Side-chain swaps in a minibinder against an Opitutae S4 domain protein

The binder covered a mostly helical surface of an RNA-binding S4 domain-containing protein from an Opitutae bacterium, where lysines and arginines lay among patches of leucine, proline and aromatic side chains.

Target sequence: MSLDKVRVDRWLWSVRAYKTRSLATDACKRNWVSVNGNPVKPSREIKCGDLVLFKLGPLKKEVKVVQLLEKRVSAKLVEDYMVDLTPKAAYEEAEKERRILPSVPFGQRLSKGKPSKKERREIEEFFYNHEE

Starting binder, 88 residues: RFRRIYQIFQQIDEELFELERAIDQGQQQAQQQLEQQIDQMYDQLDELLDEFYQQRQGGEEEYYQYFLDELFYYSFRFEILRFRRRQQ

Computed backbone of the complex, before any changes:
């Protein structure tokens, strides 16, 4: 029995596009995931052939759905389920934006407890484009 | 309850630094070992974050979102380093 439908957030986690289930769901809720050009809710069901764009901070990745999947596979099996269409330029652009980091490193903030409103603003600026 | 999540974040940060060094120095075997270790730590975080979300108390929602923001940042760093490794 093969799958005929799967949620996009589950699929993204299954193919290791997002490292945890919570990341995949949250990315959809933040409109960081698009299917065939439209931002989608985490529950959006996808099909083979769909084009999925997803963000990881300033890195914008693009993959094509080859097979449906609802269980996380090992890294060497991922290519059986998706084709990575992300151009090299996307990585190069994201690396330039990484060098424009918030004034307080993310890891150091966790050791100090709950972030302030200013710190949350800086985190949001990193994940969203610095548009005009 | 946050201590274990913080410990894993700190270890991911340290191992990402070591992975970057291993890439700069061309240490292929160290790179593979560090990638596997980082992936295992993400698997642990997946379970811890799921448990935290299910058991969260009032007022903890901002901490959950903050954990996710940190995890997105570390995942971005990891993905950039994987790209650099492929360019060697």
């Amino acid at each position: 029995m093969s799958l005929d439908k799967v949620r996009v957030d589950r699929w993204l986690w299954s193919v290791r596009a997002y490292k945890t289930r919570s990341l995949a769901t949250d990315a959809c809720k933040r409109n960081w995931v698009s299917v065939n050009g439209n931002p989608v809710k985490p529950s959006r069901e996808i099909k083979c052939g769909d084009l999925v764009l997803f963000k990881l901070g300033p890195l914008k990745k693009e993959v094509k759905v080859v097979q449906l999947l609802e269980k996380r596979v090992s890294a060497k099996l991922v290519e059986d389920y998706m084709v990575d269409l992300t151009p090299k330029a996307a990585y190069e652009e994201a690396e330039k934006e990484r060098r424009i980091l918030p004034s307080v490193p993310f890891g150091q903030r966790l050791s100090k407890g709950k972030p302030s409103k200013k710190e949350r603003r800086e985190i949001e600026e990193f994940f969203y484009n610095h548009e005009e | 309850r946050f201590r274990r999540i913080y410990q894993i974040f700190q270890q991911i940060d340290e191992e990402l630094f070591e992975l970057e060094r291993a890439i700069d120095q061309g240490q292929q075997q160290a790179q593979q070992q560090l990638e596997q270790q980082i992936d295992q730590m993400y698997d642990q975080l997946d379970e811890l974050l799921d448990e935290f979300y299910q058991q969260r108390q009032g007022g903890e929602e901002e901490y959950y979102q903050y954990f996710l923001d940190e995890l997105f940042y570390y995942s971005f760093r990891f993905e950039i380093l994987r790209f650099r490794r492929r360019q060697q």

Binder helix 3 supplied most of the interface, while helix 2 lay against target Lys19 to Arg21 and helix 1 reached target Leu110. All structures were predicted, and every outcome came from comparing computed interfaces, with nothing measured.

The first variant, E47R/F83M, underperformed the starting design in silico. On binder helix 2, Glu47 had formed a salt bridge with target Arg21, which the like-charged arginine only grazed. On helix 3, Met83 kept the phenylalanine's contact with target Tyr91 but lost Lys88. The broken charge pair was a plausible cause, although neither swap was tested alone.

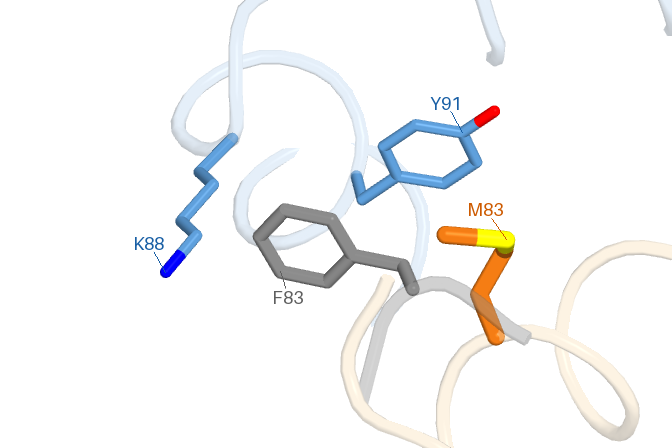
Binder swap F83M beside target Lys88 and Tyr91, with the old side chain gray, the new one orange and target residues blue. Dashes in these pictures mark polar contacts in a single prediction; the text goes by what most predictions agree on, which may be fewer bonds.

F76K/R86F was predicted to diminish binding sharply. Binder Phe76 had nestled among target Leu56, Pro58, Leu59, Ala94, Arg98 and Phe126, and binder Arg86 had hydrogen-bonded to target Tyr91. The variant could not be placed reliably, but a charge in that largely nonpolar pocket was probably costly.

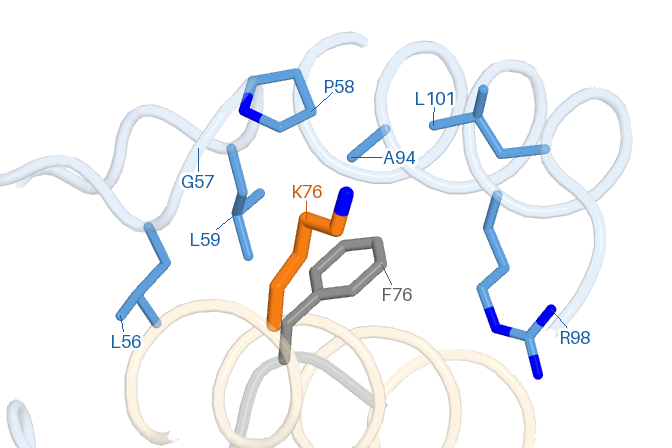
Binder swap F76K with target Leu56, Pro58, Leu59 and Arg98.

With L49N/E70Y/F76H, predicted affinity fell steeply. The binder shifted, and its His76 reached only Leu56 and Pro58 of the target pocket. Binder Tyr70 lost the glutamate's contact with target Phe106 and its hydrogen bond to the Gly107 backbone. A new hydrogen bond from binder Asn49 to target Ser22 apparently could not compensate.

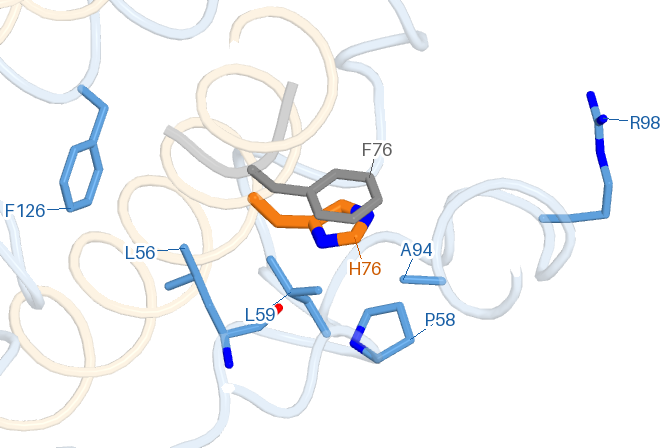
Binder swap F76H among target Leu56, Pro58, Ala94 and Phe126.

Y73K/F76D/E79V underperformed badly in silico and gave no trustworthy pose. Besides Phe76, the binder gave up Tyr73, which had rested on target Phe106 and Phe126, and Glu79, which had paired with target Lys61. Replacing both rings with charges likely suited these hydrophobic patches poorly.

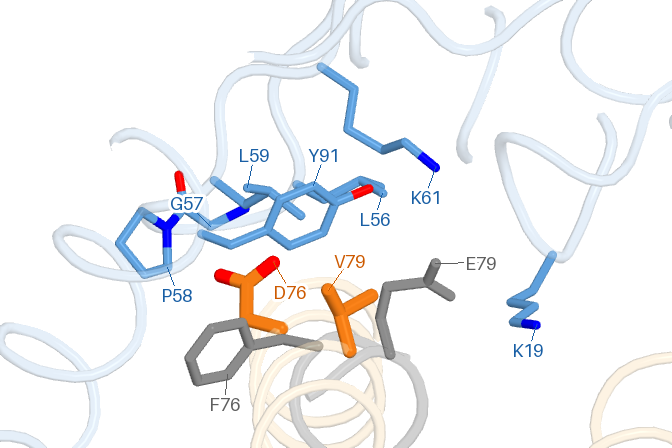
Binder swaps F76D/E79V near target Leu56, Leu59, Lys61 and Tyr91.

Predicted binding was greatly reduced by D46Y/Y66T/F76Y. Binder Asp46 had held target Arg21 by a salt bridge and a backbone hydrogen bond, while binder Tyr66 had covered target Leu110, Pro115 and Ile123. No dependable complex emerged, and those swaps could not be separated from the added hydroxyl at position 76.

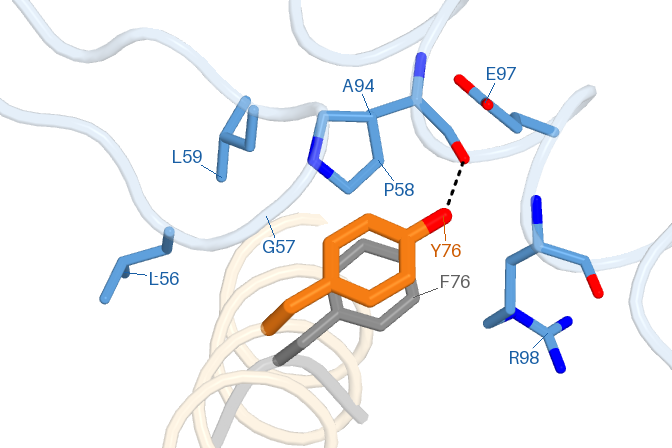
Binder swap F76Y with target Leu56, Pro58, Ala94 and Arg98.

F2M/Y42W was predicted to boost binding and became the best design so far. Binder position 2, on helix 1, made no lasting target contact before or after. On helix 2, Trp42 lay against target Lys19 as the tyrosine had. The larger ring may have covered the lysine's carbon chain better, but the contacts did not clearly explain the gain. Both swaps were carried forward.

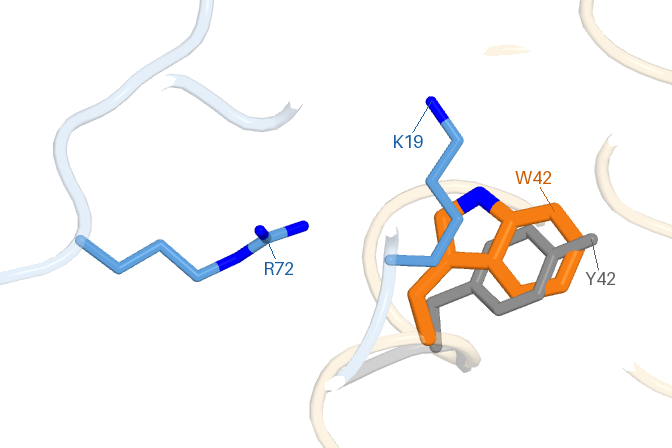
Binder swap Y42W beside target Lys19 and Arg72.

L68I/F76M left predicted binding essentially unchanged and was not kept. Binder Ile68 met target Ser22 and Asp26, as leucine had. Binder Met76 retained target Leu56, Pro58, Arg98 and Phe126 while losing Leu59 and Ala94. This suggested that the pocket needed nonpolar bulk more than an aromatic ring.

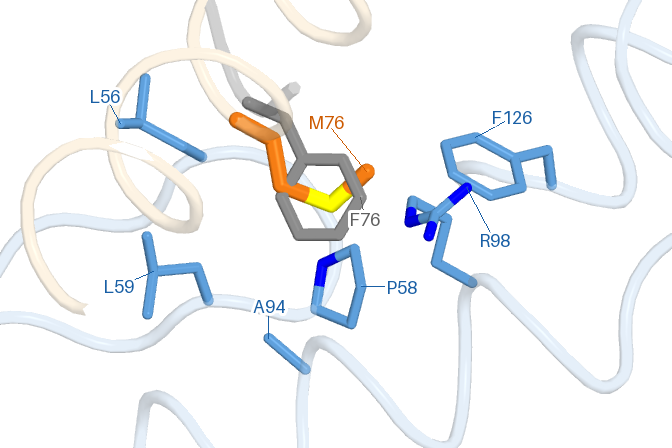
Binder swap F76M among target Leu56, Pro58, Arg98 and Phe126.

F9I/Q65R performed about as well in silico as the best design so far, which stayed in place. Binder position 9 still touched target Leu110. Where Gln65 had only brushed the target, Arg65 formed a salt bridge with target Asp26 but also approached Arg30, so attraction and repulsion may have cancelled.

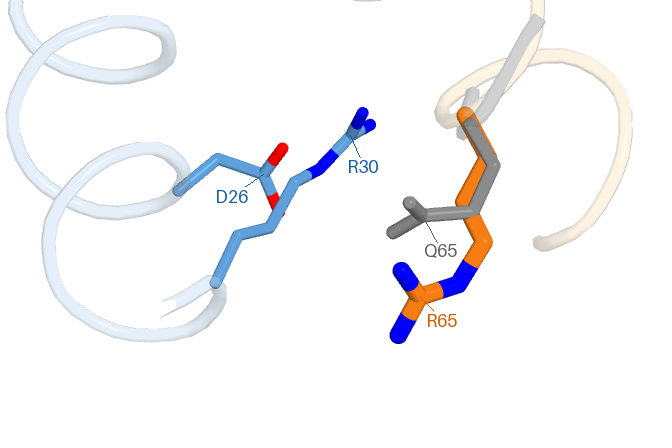
Binder swap Q65R with target Asp26 and Arg30.

Predicted affinity rose with Y66M/L71A/I80M, and these helix 3 swaps all joined the best design so far. Binder Met80 reached target Tyr91 and Ala94 as well as Glu95, the isoleucine's only partner. Binder Met66 kept target Leu110 and Pro115 but lost Ile123, and binder Ala71 kept target Leu23 but lost Thr20. The wider packing at position 80 may have helped, though no swap could be credited alone.

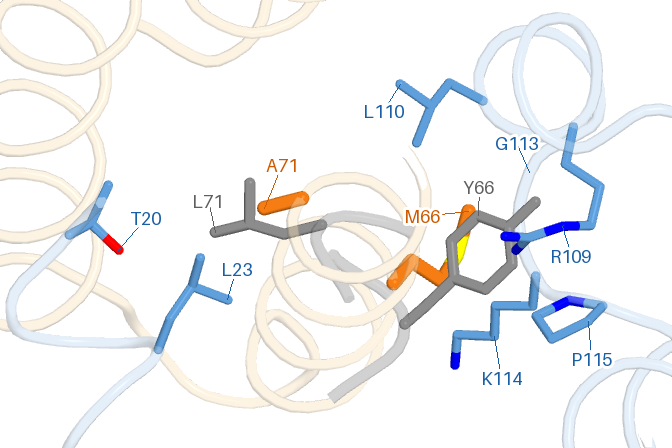
Binder swaps Y66M/L71A near target Thr20, Leu23, Leu110 and Pro115.

After W42F/D43E/F83Y, predicted binding was about the same, and the swaps were dropped. Binder Phe42 stayed on target Lys19, while the lengthened acid at 43 traded a salt bridge with target Arg72 for one with Arg16. Binder Tyr83 held target Tyr91 without Lys88. Conserving each side chain's character seemed sufficient.

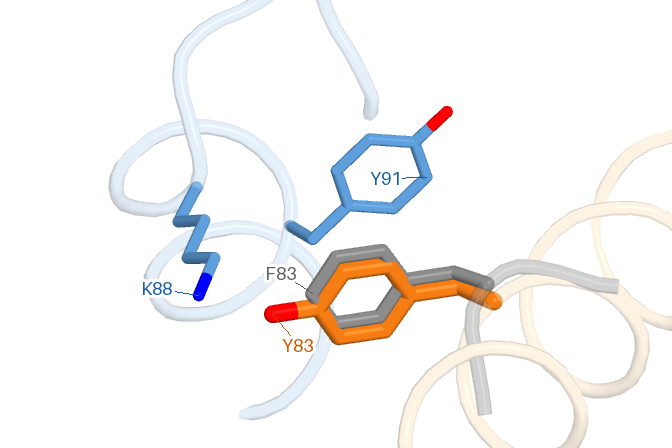
Binder swap F83Y beside target Lys88 and Tyr91.

Y63A/Y73W/F83L was predicted to diminish binding. Binder Ala63 no longer reached target Gly113, and binder Trp73 kept target Phe106 but exchanged Phe126 for Leu101. Binder Leu83 touched target Tyr91 without Lys88, while nearby binder Glu79 lost its hydrogen bond to that tyrosine. Several small losses may have added up.

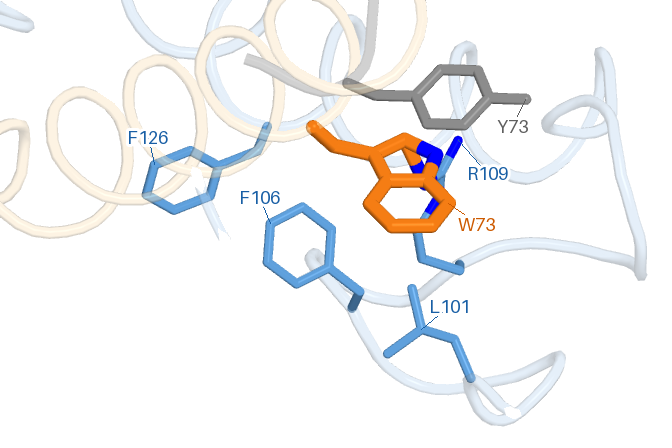
Binder swap Y73W with target Leu101, Phe106 and Phe126.

D46A/L49I/F83Y underperformed the best design so far by a wide margin in silico. Binder Ala46 still touched target Thr20 but lacked the aspartate's salt bridge and backbone hydrogen bond to Arg21. Binder position 49 lost only glancing contacts, and Tyr83 had been tolerated earlier. Removing Asp46 was therefore the likeliest cause, even though binder Asp50 picked up a salt bridge to the same arginine.

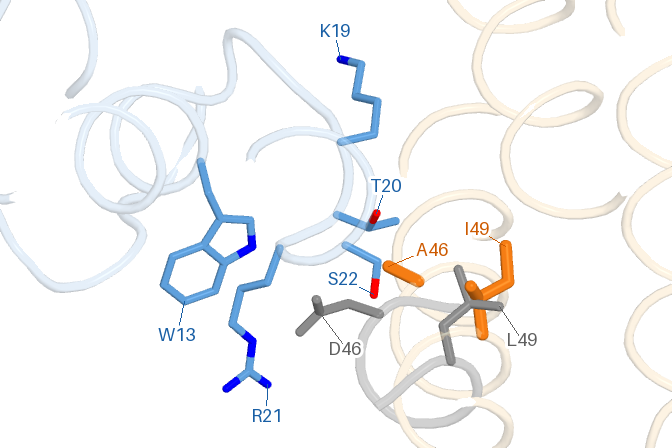
Binder swaps D46A/L49I near target Thr20, Arg21 and Ser22.

Predicted affinity held roughly steady with W42F/M66F, which was not adopted. Binder Phe42 again leaned on target Lys19, and binder Phe66 kept target Pro115 while leaving Leu110. Both positions appeared to accept different bulky side chains.

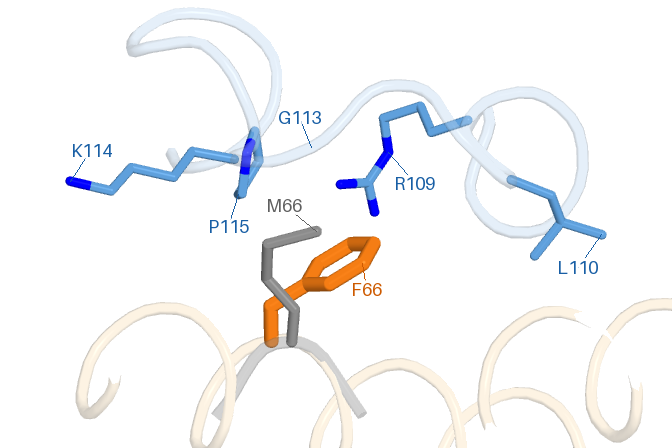
Binder swap M66F with target Leu110, Lys114 and Pro115.

Y64A/Q65Y/F76R greatly reduced predicted binding. Binder Ala64 lost the tyrosine's hydrogen bond to target Ser22, while binder Tyr65 found target Arg120. Binder Arg76 retained only target Leu56 and Pro58, and the binder's Phe72 and Tyr73 also lost packing. A charge in the nonpolar pocket was again a likely contributor.

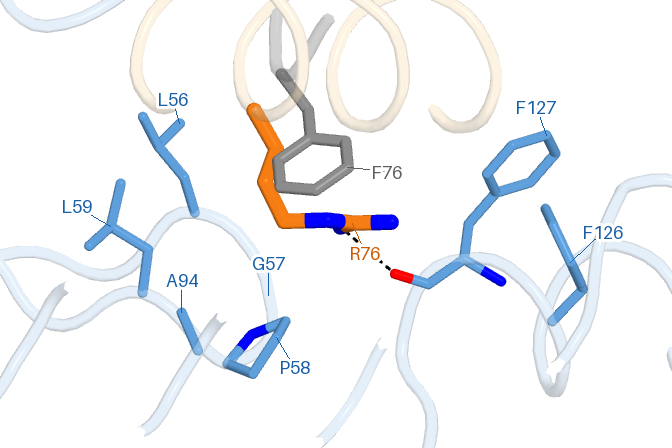
Binder swap F76R among target Leu56, Pro58, Leu59 and Phe126.

D69E/F83W made little difference to predicted binding and was set aside. The binder's acid at 69 moved its salt bridge from target Arg30 to Arg120, keeping Phe127 but losing Ile123. Binder Trp83 remained on target Tyr91. One charge pair apparently stood in for the other.

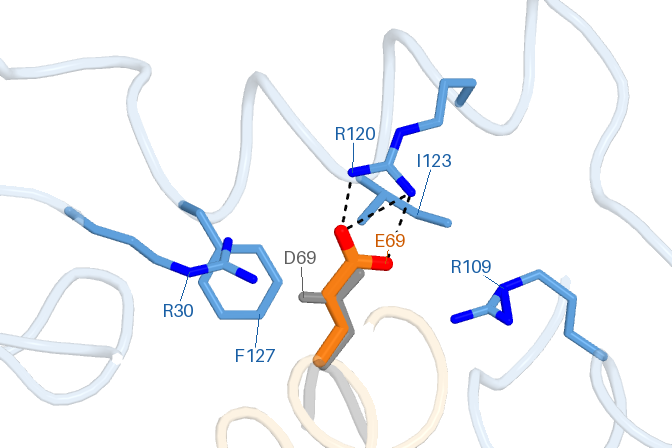
Binder swap D69E with target Arg30, Arg120, Ile123 and Phe127.

With Y63F/F83W, predicted binding was effectively unchanged, so neither swap was retained. Binder Phe63 lost the tyrosine's contact with target Gly113, which suggested that it mattered little. Binder Trp83 lay on target Tyr91 and gained Glu92 in place of Lys88.

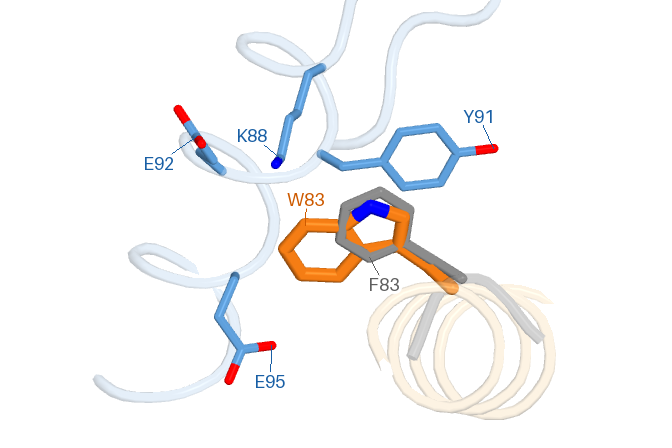
Binder swap F83W near target Lys88, Tyr91 and Glu92.

The overall best design carried F2M/Y42W/Y66M/L71A/I80M. It far outperformed the starting design in silico, and its interface was predicted with confidence.

Final binder sequence: RMRRIYQIFQQIDEELFELERAIDQGQQQAQQQLEQQIDQMWDQLDELLDEFYQQRQGGEEEYYQMFLDEAFYYSFRFEMLRFRRRQQ

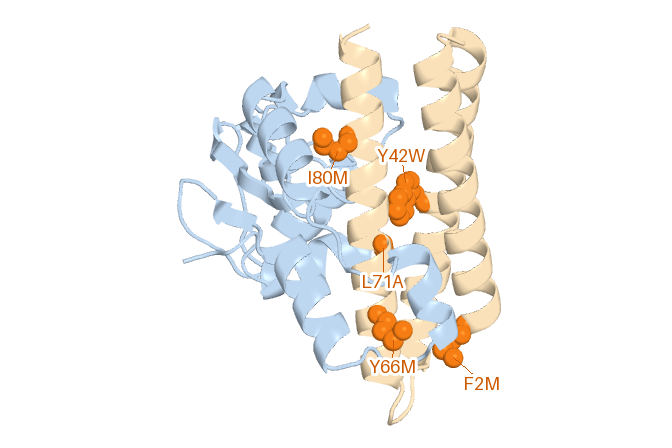
The whole final complex, with the target pale blue, the binder pale orange and the side chains that differ from the start as orange spheres.

Overall, the predictions favored a hydrophobic face on binder helix 3, supported by acids facing the target's basic residues. Binder position 76 suited phenylalanine or methionine in the pocket around target Leu56, Pro58 and Phe126. Beside it, the best design kept Tyr73 against target Phe106 and Phe126, and Phe72, never swapped, against target Leu23, Trp32 and Phe127. Binder Met80, though never isolated, extended this face toward target Tyr91 and Ala94. Aromatic rings were favored at binder position 42, over target Lys19, and at 83, over target Tyr91.

Among the binder's acids, the predictions most clearly favored Asp46, and probably Glu47, facing target Arg21, while positions 43 and 69 accepted either aspartate or glutamate. Because swaps always came in groups, these assignments remained inferences. The changes the predictions most disfavored were placing a charged or polar side chain at binder position 76 and removing the acids that met target Arg21.